# Edits to a minibinder against a CheW-like domain

## The starting design

The starting design is a 67-residue minibinder that lays two helices against its target, a CheW-like domain-containing protein from Gammaproteobacteria. All structures and binding outcomes here come from computation, not measurement.

Target sequence: MSDTDVLPEAVNEQSNSQDLGAWILPISAQTNVAVGKYELKYIEYINHCVSLPGLPAFCEQGFIWRNRFIPVLDIHSLVTRRRIPTTDKEQLAAIVAYENTQGKVSMGAILLRGVPKLSSVKPAQSAPLVSLAPEFQLLSQAAFKDGDNLYPVLDLPGLFNRTPVDLLSVH

Starting binder sequence: SLTFEEMMEKIMKAVLEELEEEEEEEEEEDEEEKEEEKEEKEERIIEEAYEYLKFFAEWFEEQEQKQ

Predicted starting complex, target first:
Amino acid sequence: MSDTDVLPEAVNEQSNSQDLGAWILPISAQTNVAVGKYELKYIEYINHCVSLPGLPAFCEQGFIWRNRFIPVLDIHSLVTRRRIPTTDKEQLAAIVAYENTQGKVSMGAILLRGVPKLSSVKPAQSAPLVSLAPEFQLLSQAAFKDGDNLYPVLDLPGLFNRTPVDLLSVH
Amino acid sequence: SLTFEEMMEKIMKAVLEELEEEEEEEEEEDEEEKEEEKEEKEERIIEEAYEYLKFFAEWFEEQEQKQ
Repeated sequence: MSDTDVLPEAVNEQSNSQDLGAWILPISAQTNVAVGKYELKYIEYINHCVSLPGLPAFCEQGFIWRNRFIPVLDIHSLVTRRRIPTTDKEQLAAIVAYENTQGKVSMGAILLRGVPKLSSVKPAQSAPLVSLAPEFQLLSQAAFKDGDNLYPVLDLPGLFNRTPVDLLSVH
Repeated sequence: SLTFEEMMEKIMKAVLEELEEEEEEEEEEDEEEKEEEKEEKEERIIEEAYEYLKFFAEWFEEQEQKQ
């Protein structure tokens, strides 16, 4: 936990701005997560949801968008283990790209409860995954600090492939 | 309670109904090409839904056994 905090970035002359971008995604009024700059492709209102009956609340919706099936994840519902009712008729979502288990790029949606913001992240802002709240540790590939805020960087392939199913199977 | 196969059938029906409603609102100029394109869209959407939902198959089986 304390042995490999230093990354060897100094040996390569690297750009500081665009290679380290992250989108900050509000998933509730109090909680934000992050994805890589190039993982967020679109921000859309979801107004034609397809119900996925029998699935847990955090993943009970999908929608058809640009002739694609887009699964919808409510990360706030997932981490709090609660159904989070919305009063809005349209739900704002981040459409993100991930690599599925067959190596193809697929798209998924993460419900938003605010407007995403692009942030520039330097290597010195990196934080260990163990510093995240436990409910985010399995959902994240990385973490970074910006002032007093600690942001989990979501593991999108895990989230849209196995991680939620693995979490549901834990007794 | 539903088996995974019954759940998949209900989900696929809902997806196909949503797609058909969108296509009915589109301008129809060439019905033969529209029918072939519609079948290709349906197959793609069904495959994408299946590829996502197949990870829940074990979870559905566990829920069935608990009942």

On the binder's first helix, Met7, Ile11, Val15 and Glu18 follow the target's His48 to Gly54 segment and reach its Ile64 and Phe69. On the second, Ile45, Glu48, Ala49 and Tyr52 cover the target's Ile64 to Pro71 region, while binder Phe56, Trp59 and Phe60 gather around target Leu55. Each trial edits the best design so far, called the reference, and is compared with it.

## The second helix along target Arg68 and Phe69

Trial 1 changes Ala49 to Gly and Glu62 to Asn, and the mutant is expected to bind less avidly than the reference. Ala49 rests on target Phe69, Glu62 has no stable partner, and the variant cannot be placed reliably. Glycine may cost both a methyl contact and helix stability, although the edits are not separated.

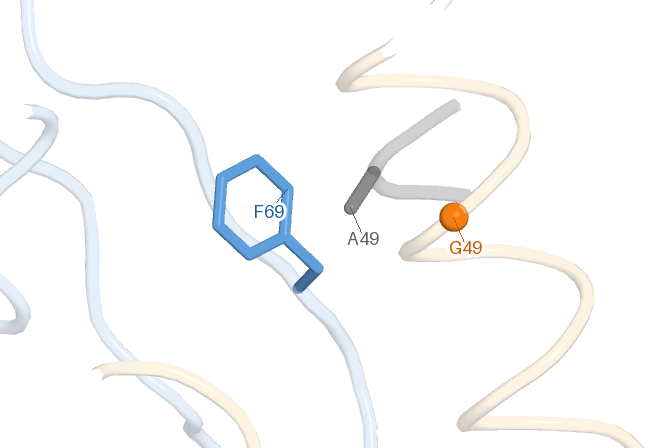
Ala49 to Gly near target Phe69, overlaid on the earlier pose, with the old side chain in gray, the new residue in orange and the target in blue. Each close-up shows one of several predicted models, with close polar atoms joined by dashes; the text goes by what most predictions agree on, which may be fewer bonds.

Trial 2 changes Glu48 to Ile and Glu51 to Asp; the predicted binding outlook is negative. Glu48 forms a salt bridge with target Arg68 and a hydrogen bond to the target's Phe69 backbone, while Glu51 hydrogen-bonds to target Gln102. The variant's placement is uncertain, but an isoleucine side chain cannot make polar bonds, and aspartate may fall short of Gln102.

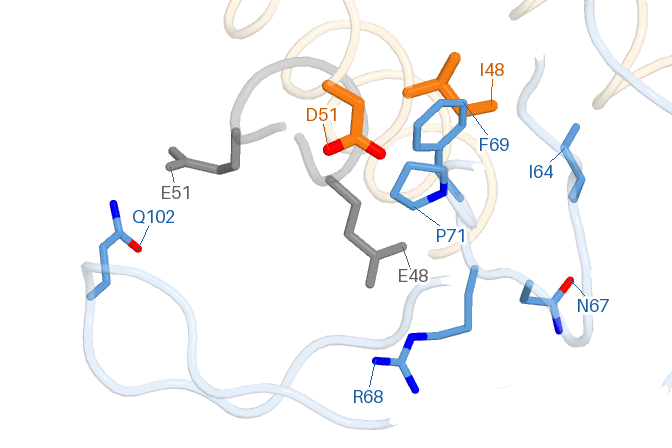
Glu48 to Ile and Glu51 to Asp, overlaid on the earlier pose, with target Arg68, Phe69 and Gln102.

In trial 3, introducing Glu51 to Val and Tyr52 to Phe is predicted to impair binding. The edits remove the carboxylate that meets target Gln102 and the hydroxyl of the ring lying on target Pro71. Either polar group could matter, since no dependable arrangement emerges to distinguish them.

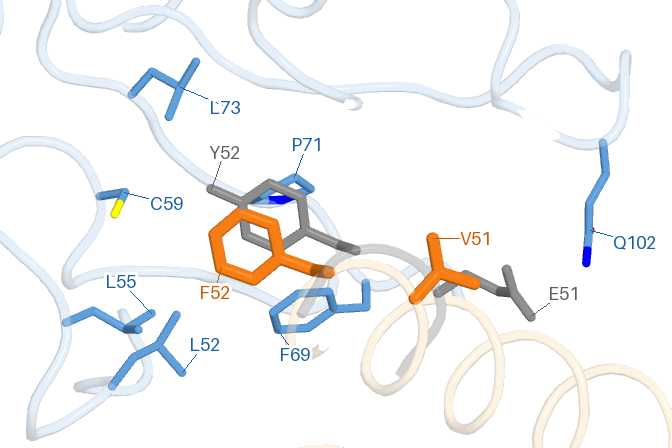
Tyr52 to Phe and Glu51 to Val, with target Phe69, Pro71 and Gln102.

Trial 4 changes Glu51 to Thr and Phe56 to Ser, and according to the prediction the variant binds worse than the reference. Phe56 lies against target Leu55 and Cys59. A small polar serine would probably leave that hydrophobic patch uncovered, though the new complex is poorly defined and threonine may contribute.

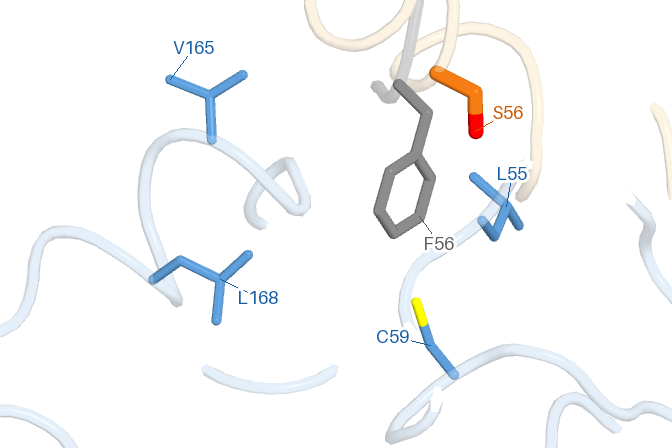
Phe56 to Ser, with target Leu55, Cys59, Val165 and Leu168.

Trial 5 changes only Glu48 to Asp, and this mutant is expected to bind more avidly than the reference. Aspartate keeps the salt bridge to target Arg68 and the backbone hydrogen bond to target Phe69, and now also nestles against Phe69. Binder Arg44 gains contact with Arg68. An acid shorter by one methylene appears to allow a snugger fit, and the edit is carried forward.

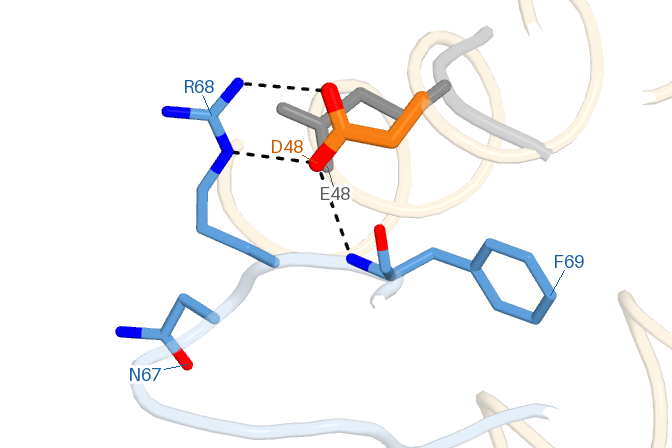
Glu48 to Asp, with target Asn67, Arg68 and Phe69.

## The binder's aromatic cluster and the target's Pro53 loop

Trial 6 combines Ala14 to Gln, Glu51 to Tyr and Phe55 to Tyr; the computed outlook for binding is negative. Position 14 shifts from target Val50 to Ser51. Tyr51 loses what has become a faint contact with target Gln102, and Tyr55 only grazes target Thr101 and Thr163, where phenylalanine sat against Thr101. Binder Asp48 also fits less closely against target Arg68, suggesting a looser second helix.

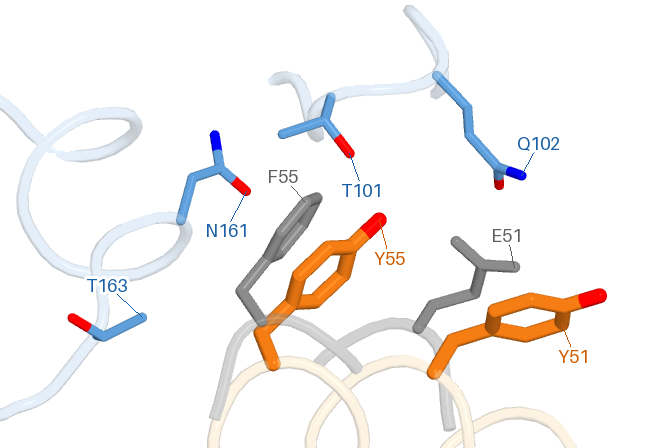
Phe55 to Tyr and Glu51 to Tyr, with target Thr101, Gln102, Asn161 and Thr163.

In trial 7, Lys10 to Tyr, Lys41 to Glu, Glu51 to Asp and Phe56 to Tyr together impair modelled binding. In the reference, Lys10 meets target Pro53, Lys41 meets target Asn67, and Phe56 now lies against target Leu55 and Pro164. The variant finds no reliable seat. Burying a hydroxyl at position 56 is one possible cost among several.

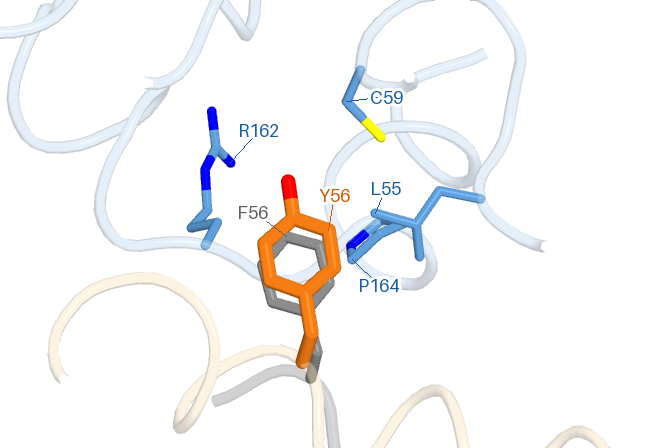
Phe56 to Tyr, with target Leu55, Cys59, Arg162 and Pro164.

Trial 8 changes Leu2 to Met, Lys10 to Thr and Phe60 to Gly, and the prediction has it binding worse than the reference. Met2 reaches target Leu52 as well as Pro53, and Thr10 moves from that proline to the leucine. However, Gly60 gives up target Leu55, and binder Ile11 loses target Leu52. These hydrophobic losses plausibly outweigh the gains.

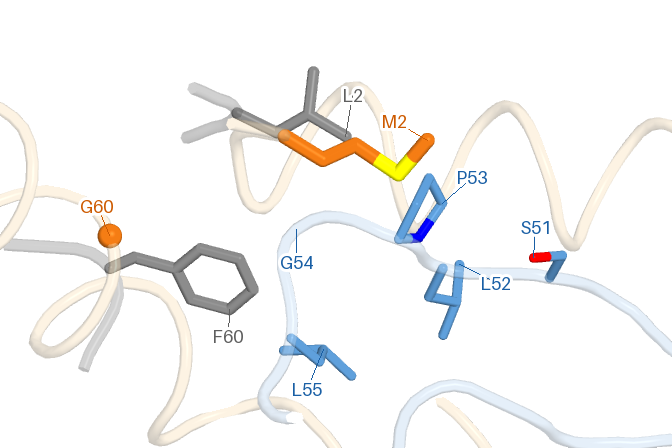
Leu2 to Met and Phe60 to Gly, with target Ser51 through Leu55.

## The two helices around target Leu52 and Phe69

Trial 9 changes Ile11 to Phe and Arg44 to Leu, giving a mutant expected to bind more avidly than the reference. Where isoleucine meets only target Leu52, the ring spans the target's Val50, Leu52 and Phe69. Binder Tyr52 gains target Phe69, and binder Leu53 gains target Leu52. Leu44 leaves target Arg68 and merely brushes Asn67, while binder Ile45 and Asp48 lose packing against target Phe69 and Arg68, respectively. Better hydrophobic filling is a reasonable explanation, though neither edit is isolated. Both are kept.

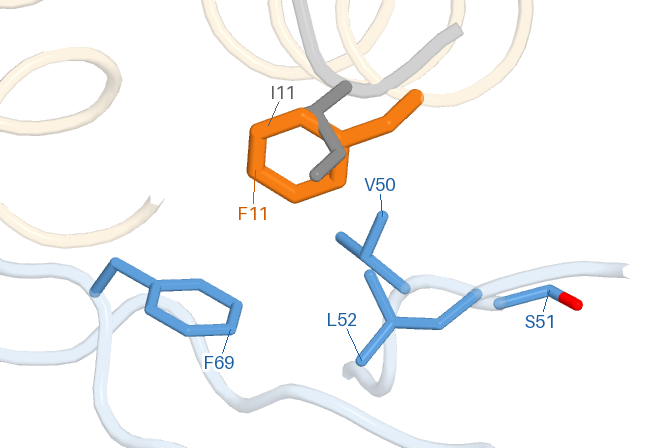
Ile11 to Phe, with target Val50, Ser51, Leu52 and Phe69.

Trial 10 changes Asp48 to Lys; the predicted binding outlook is strongly negative. The acid that pairs with target Arg68 and bonds to the target's Phe69 backbone becomes a positive group, and no credible bound arrangement remains. Losing the salt bridge and adding repulsion probably explain this, consistent with the decline in the Ile48 variant.

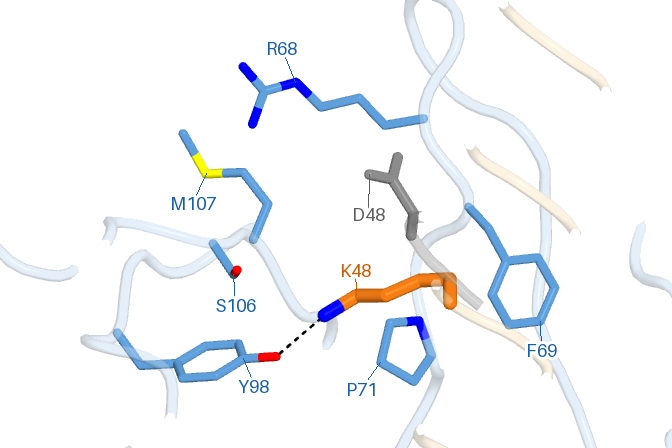
Asp48 to Lys, with target Arg68, Phe69 and Pro71.

In trial 11, introducing Leu2 to Ile and Glu18 to Gln is predicted to improve binding. Ile2 extends its contact from target Pro53 to Gly54. Glu18 only skims target His48 in the reference, whereas Gln18 settles against target Ile64, perhaps because a neutral amide tolerates a nonpolar neighbour better. Both edits enter the reference.

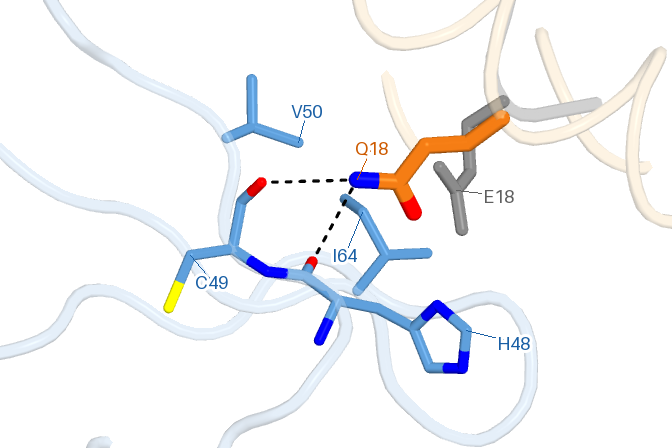
Glu18 to Gln, with target His48, Cys49, Val50 and Ile64.

Trial 12 combines Met7 to Ile, Phe11 to Val, Leu44 to Tyr and Ala49 to Leu, and by the prediction binds far worse than the reference. Ile7 loses target Leu52 and scarcely reaches Pro53. Val11 meets both but gives up target Val50 and Phe69. Tyr44 gains target Arg68, and Leu49 stays on target Phe69. Elsewhere, binder Ile2 and Tyr52 lose contacts, and binder Trp59 loses a hydrogen bond to the target's Gly54 backbone. An underfilled first helix, possibly with crowding at position 49, may disturb the whole fit.

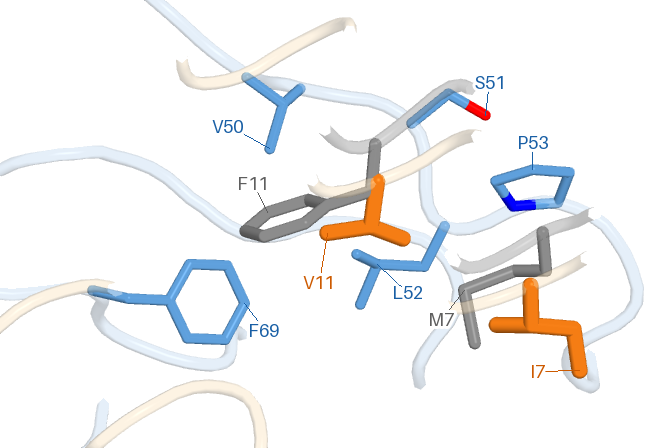
Phe11 to Val and Met7 to Ile, with target Val50, Leu52, Pro53 and Phe69.

## The patch at target His48 and Ile64

Trial 13 changes Glu21 to Lys and Glu22 to Ile, and the mutant is expected to bind much as the reference does. Position 21 stays clear of the target, while Ile22 makes new contacts with target His48 and Ile64. Binder Val15 gains target Val50 and binder Glu25 hydrogen-bonds to His48, but binder Tyr52 loses target Phe69. These changes may cancel, and the reference stands.

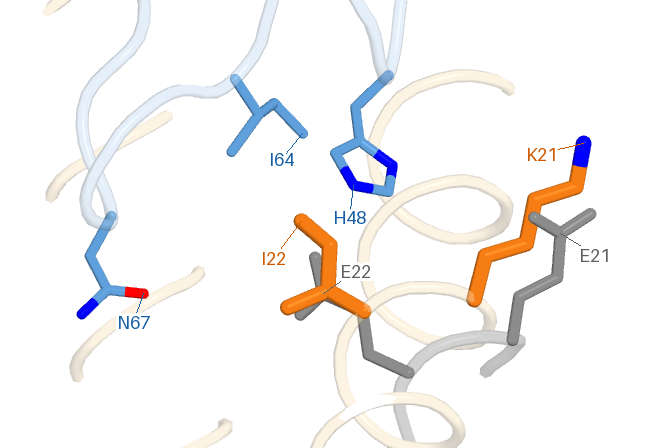
Glu22 to Ile and Glu21 to Lys, with target His48, Ile64 and Asn67.

Trial 14 combines Met7 to Phe, Glu22 to Ile, Ile45 to Val and Leu53 to Met; the computed binding outlook is positive. Phe7 adds target Leu55 to the Leu52 and Pro53 that methionine covers, and Ile22 again meets target His48 and Ile64. Val45 retains target Ile64, Asn67 and Arg68, while Met53 leaves target Leu52. Binder Val15 gains target Val50 and Phe69, binder Gln18 hydrogen-bonds to His48, and binder Phe56 loses target Thr163. Broader coverage by the first helix may account for the gain, although trial 13 suggests that Ile22 is not sufficient. All four edits are carried forward.

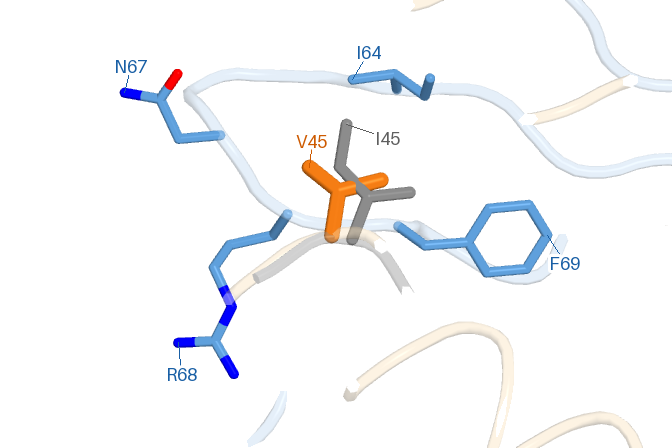
Ile45 to Val, with target Ile64, Asn67, Arg68 and Phe69.

## The rim and core of the interface

In trial 15, Ala14 to Asn, Ala49 to Val and Phe55 to Leu together improve modelled binding. Alanine 14 hardly reaches target Val50 and Ser51, whereas asparagine hydrogen-bonds to the Ser51 backbone. Binder Val49 and Leu55 keep their positions' contacts with target Phe69 and Asn161, respectively. Binder Glu51 regains its bond to target Gln102, though Val15 loses target Phe69 and Gln18 its bond to target His48. The new backbone bond and slightly greater bulk at position 49 could both help. All three edits are kept.

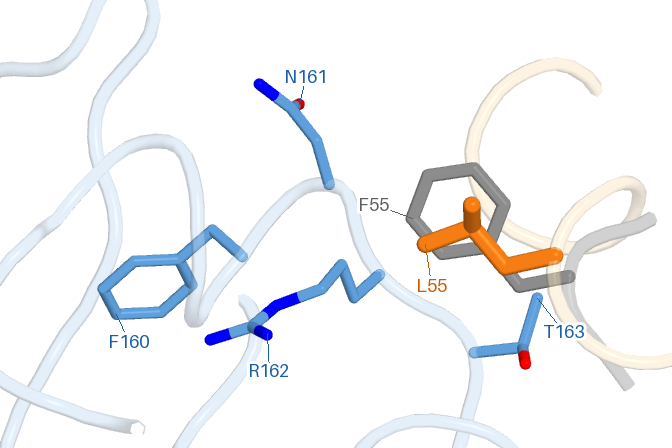
Binder Phe55 to Leu, with target Phe160 through Thr163.

Trial 16 changes Glu58 to Pro, and according to the prediction it binds about as well as the reference. Glu58 leans on target Val165 but lies near the like charge of target Asp166; proline meets target Thr163 instead. Relief of repulsion may offset proline's usual cost to a helix. The edit is not retained.

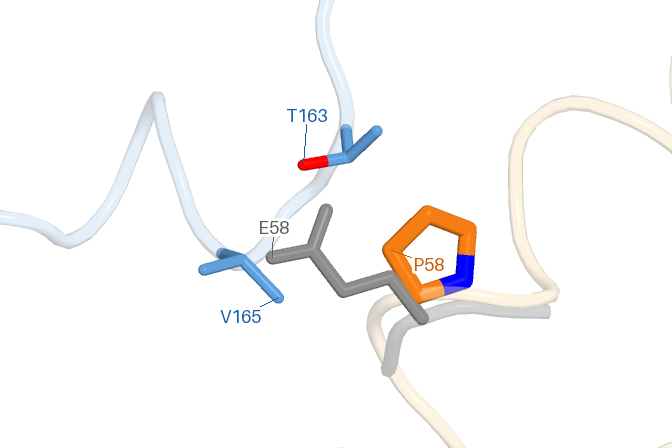
Glu58 to Pro, with target Thr163 and Val165.

Trial 17 combines Lys41 to Pro, Val45 to Ala, Asp48 to Ile and Phe56 to Val, and the mutant is expected to bind far less avidly than the reference. It removes the acid facing target Arg68, shrinks side chains on target Ile64 and Leu55, and puts proline in the helix beside target Asn67. Any of these could hurt, and the variant cannot be positioned with confidence.

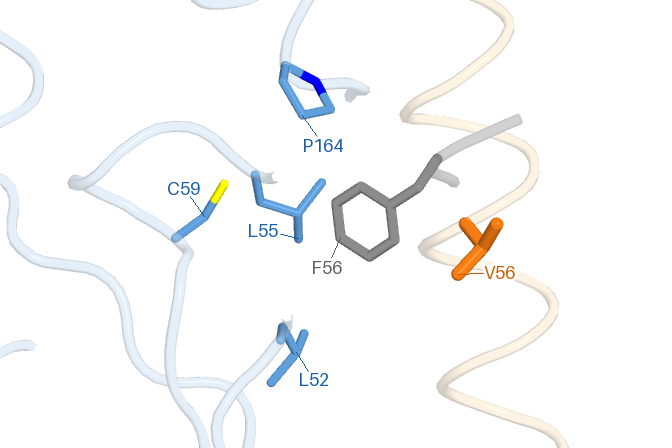
Phe56 to Val, overlaid on the earlier pose, with target Leu52, Leu55, Cys59 and Pro164.

Trial 18 combines Asn14 to Arg, Leu19 to Ala, Ile22 to Leu and Glu25 to Ala; the predicted binding outlook is strongly negative. Arg14 preserves the bond to the target's Ser51 backbone. Ala19, however, nearly loses target Ile64, Leu22 keeps Ile64 but leaves target His48, and Ala25 drops the hydrogen bond to that histidine. Binder Ile2 and Lys10 also lose target Pro53, and binder Gln18 loses target Cys49, suggesting that the first helix loosens along its length.

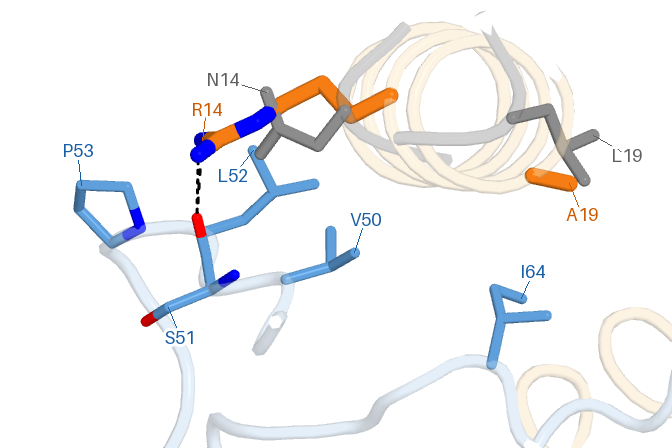
Asn14 to Arg and Leu19 to Ala, with target Val50 through Pro53 and Ile64.

In trial 19, introducing Glu17 to Lys and Tyr50 to Arg has essentially no effect on predicted binding. Neither position engages the target steadily before or after, which probably explains why the new charges are tolerated. The reference is unchanged.

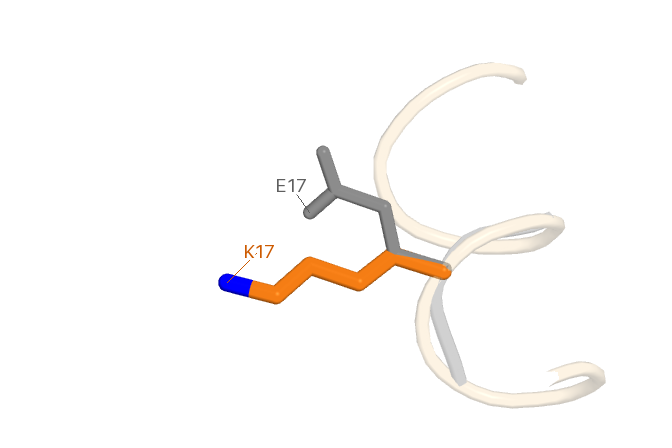
Glu17 to Lys, with no target residue near enough to be drawn.

## The whole interface

The overall best design comes from trial 15. It carries the edits of trials 5, 9, 11, 14 and 15, has a confidently modelled interface, and is predicted to bind far better than the starting design.

Final binder sequence: SITFEEFMEKFMKNVLEQLEEIEEEEEEEDEEEKEEEKEEKEELVIEDVYEYMKLFAEWFEEQEQKQ

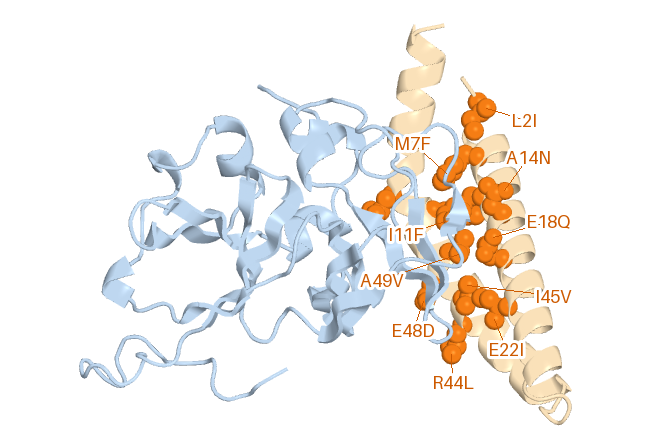
The final complex, with the target in pale blue, the binder in pale orange and side chains that differ from the start as orange spheres.

## What this target wants from a binder

The predictions most clearly favor an acid at binder position 48, facing target Arg68 and the Phe69 backbone. Single edits place aspartate above glutamate, and lysine far below aspartate.

The other preferences rest on combined edits and are less certain. The predictions favor phenylalanines at binder positions 7 and 11 over the hydrophobic surface around target Leu52, and aliphatic side chains at 19, 22 and 45 around target Ile64. Neutral amides suit positions 14 and 18, and valine suits 49. Binder Tyr52 covers target Phe69 and Pro71, binder Glu51 reaches target Gln102, and the binder's aromatic Phe56, Trp59 and Phe60 surround target Leu55.

New charges appear tolerated at binder positions 17, 21 and 50, away from the target. The predictions disfavor variants that shrink the hydrophobic side chains at 11, 19, 56 or 60, put glycine on the contacting face of the second helix, or remove the negative charge opposite target Arg68.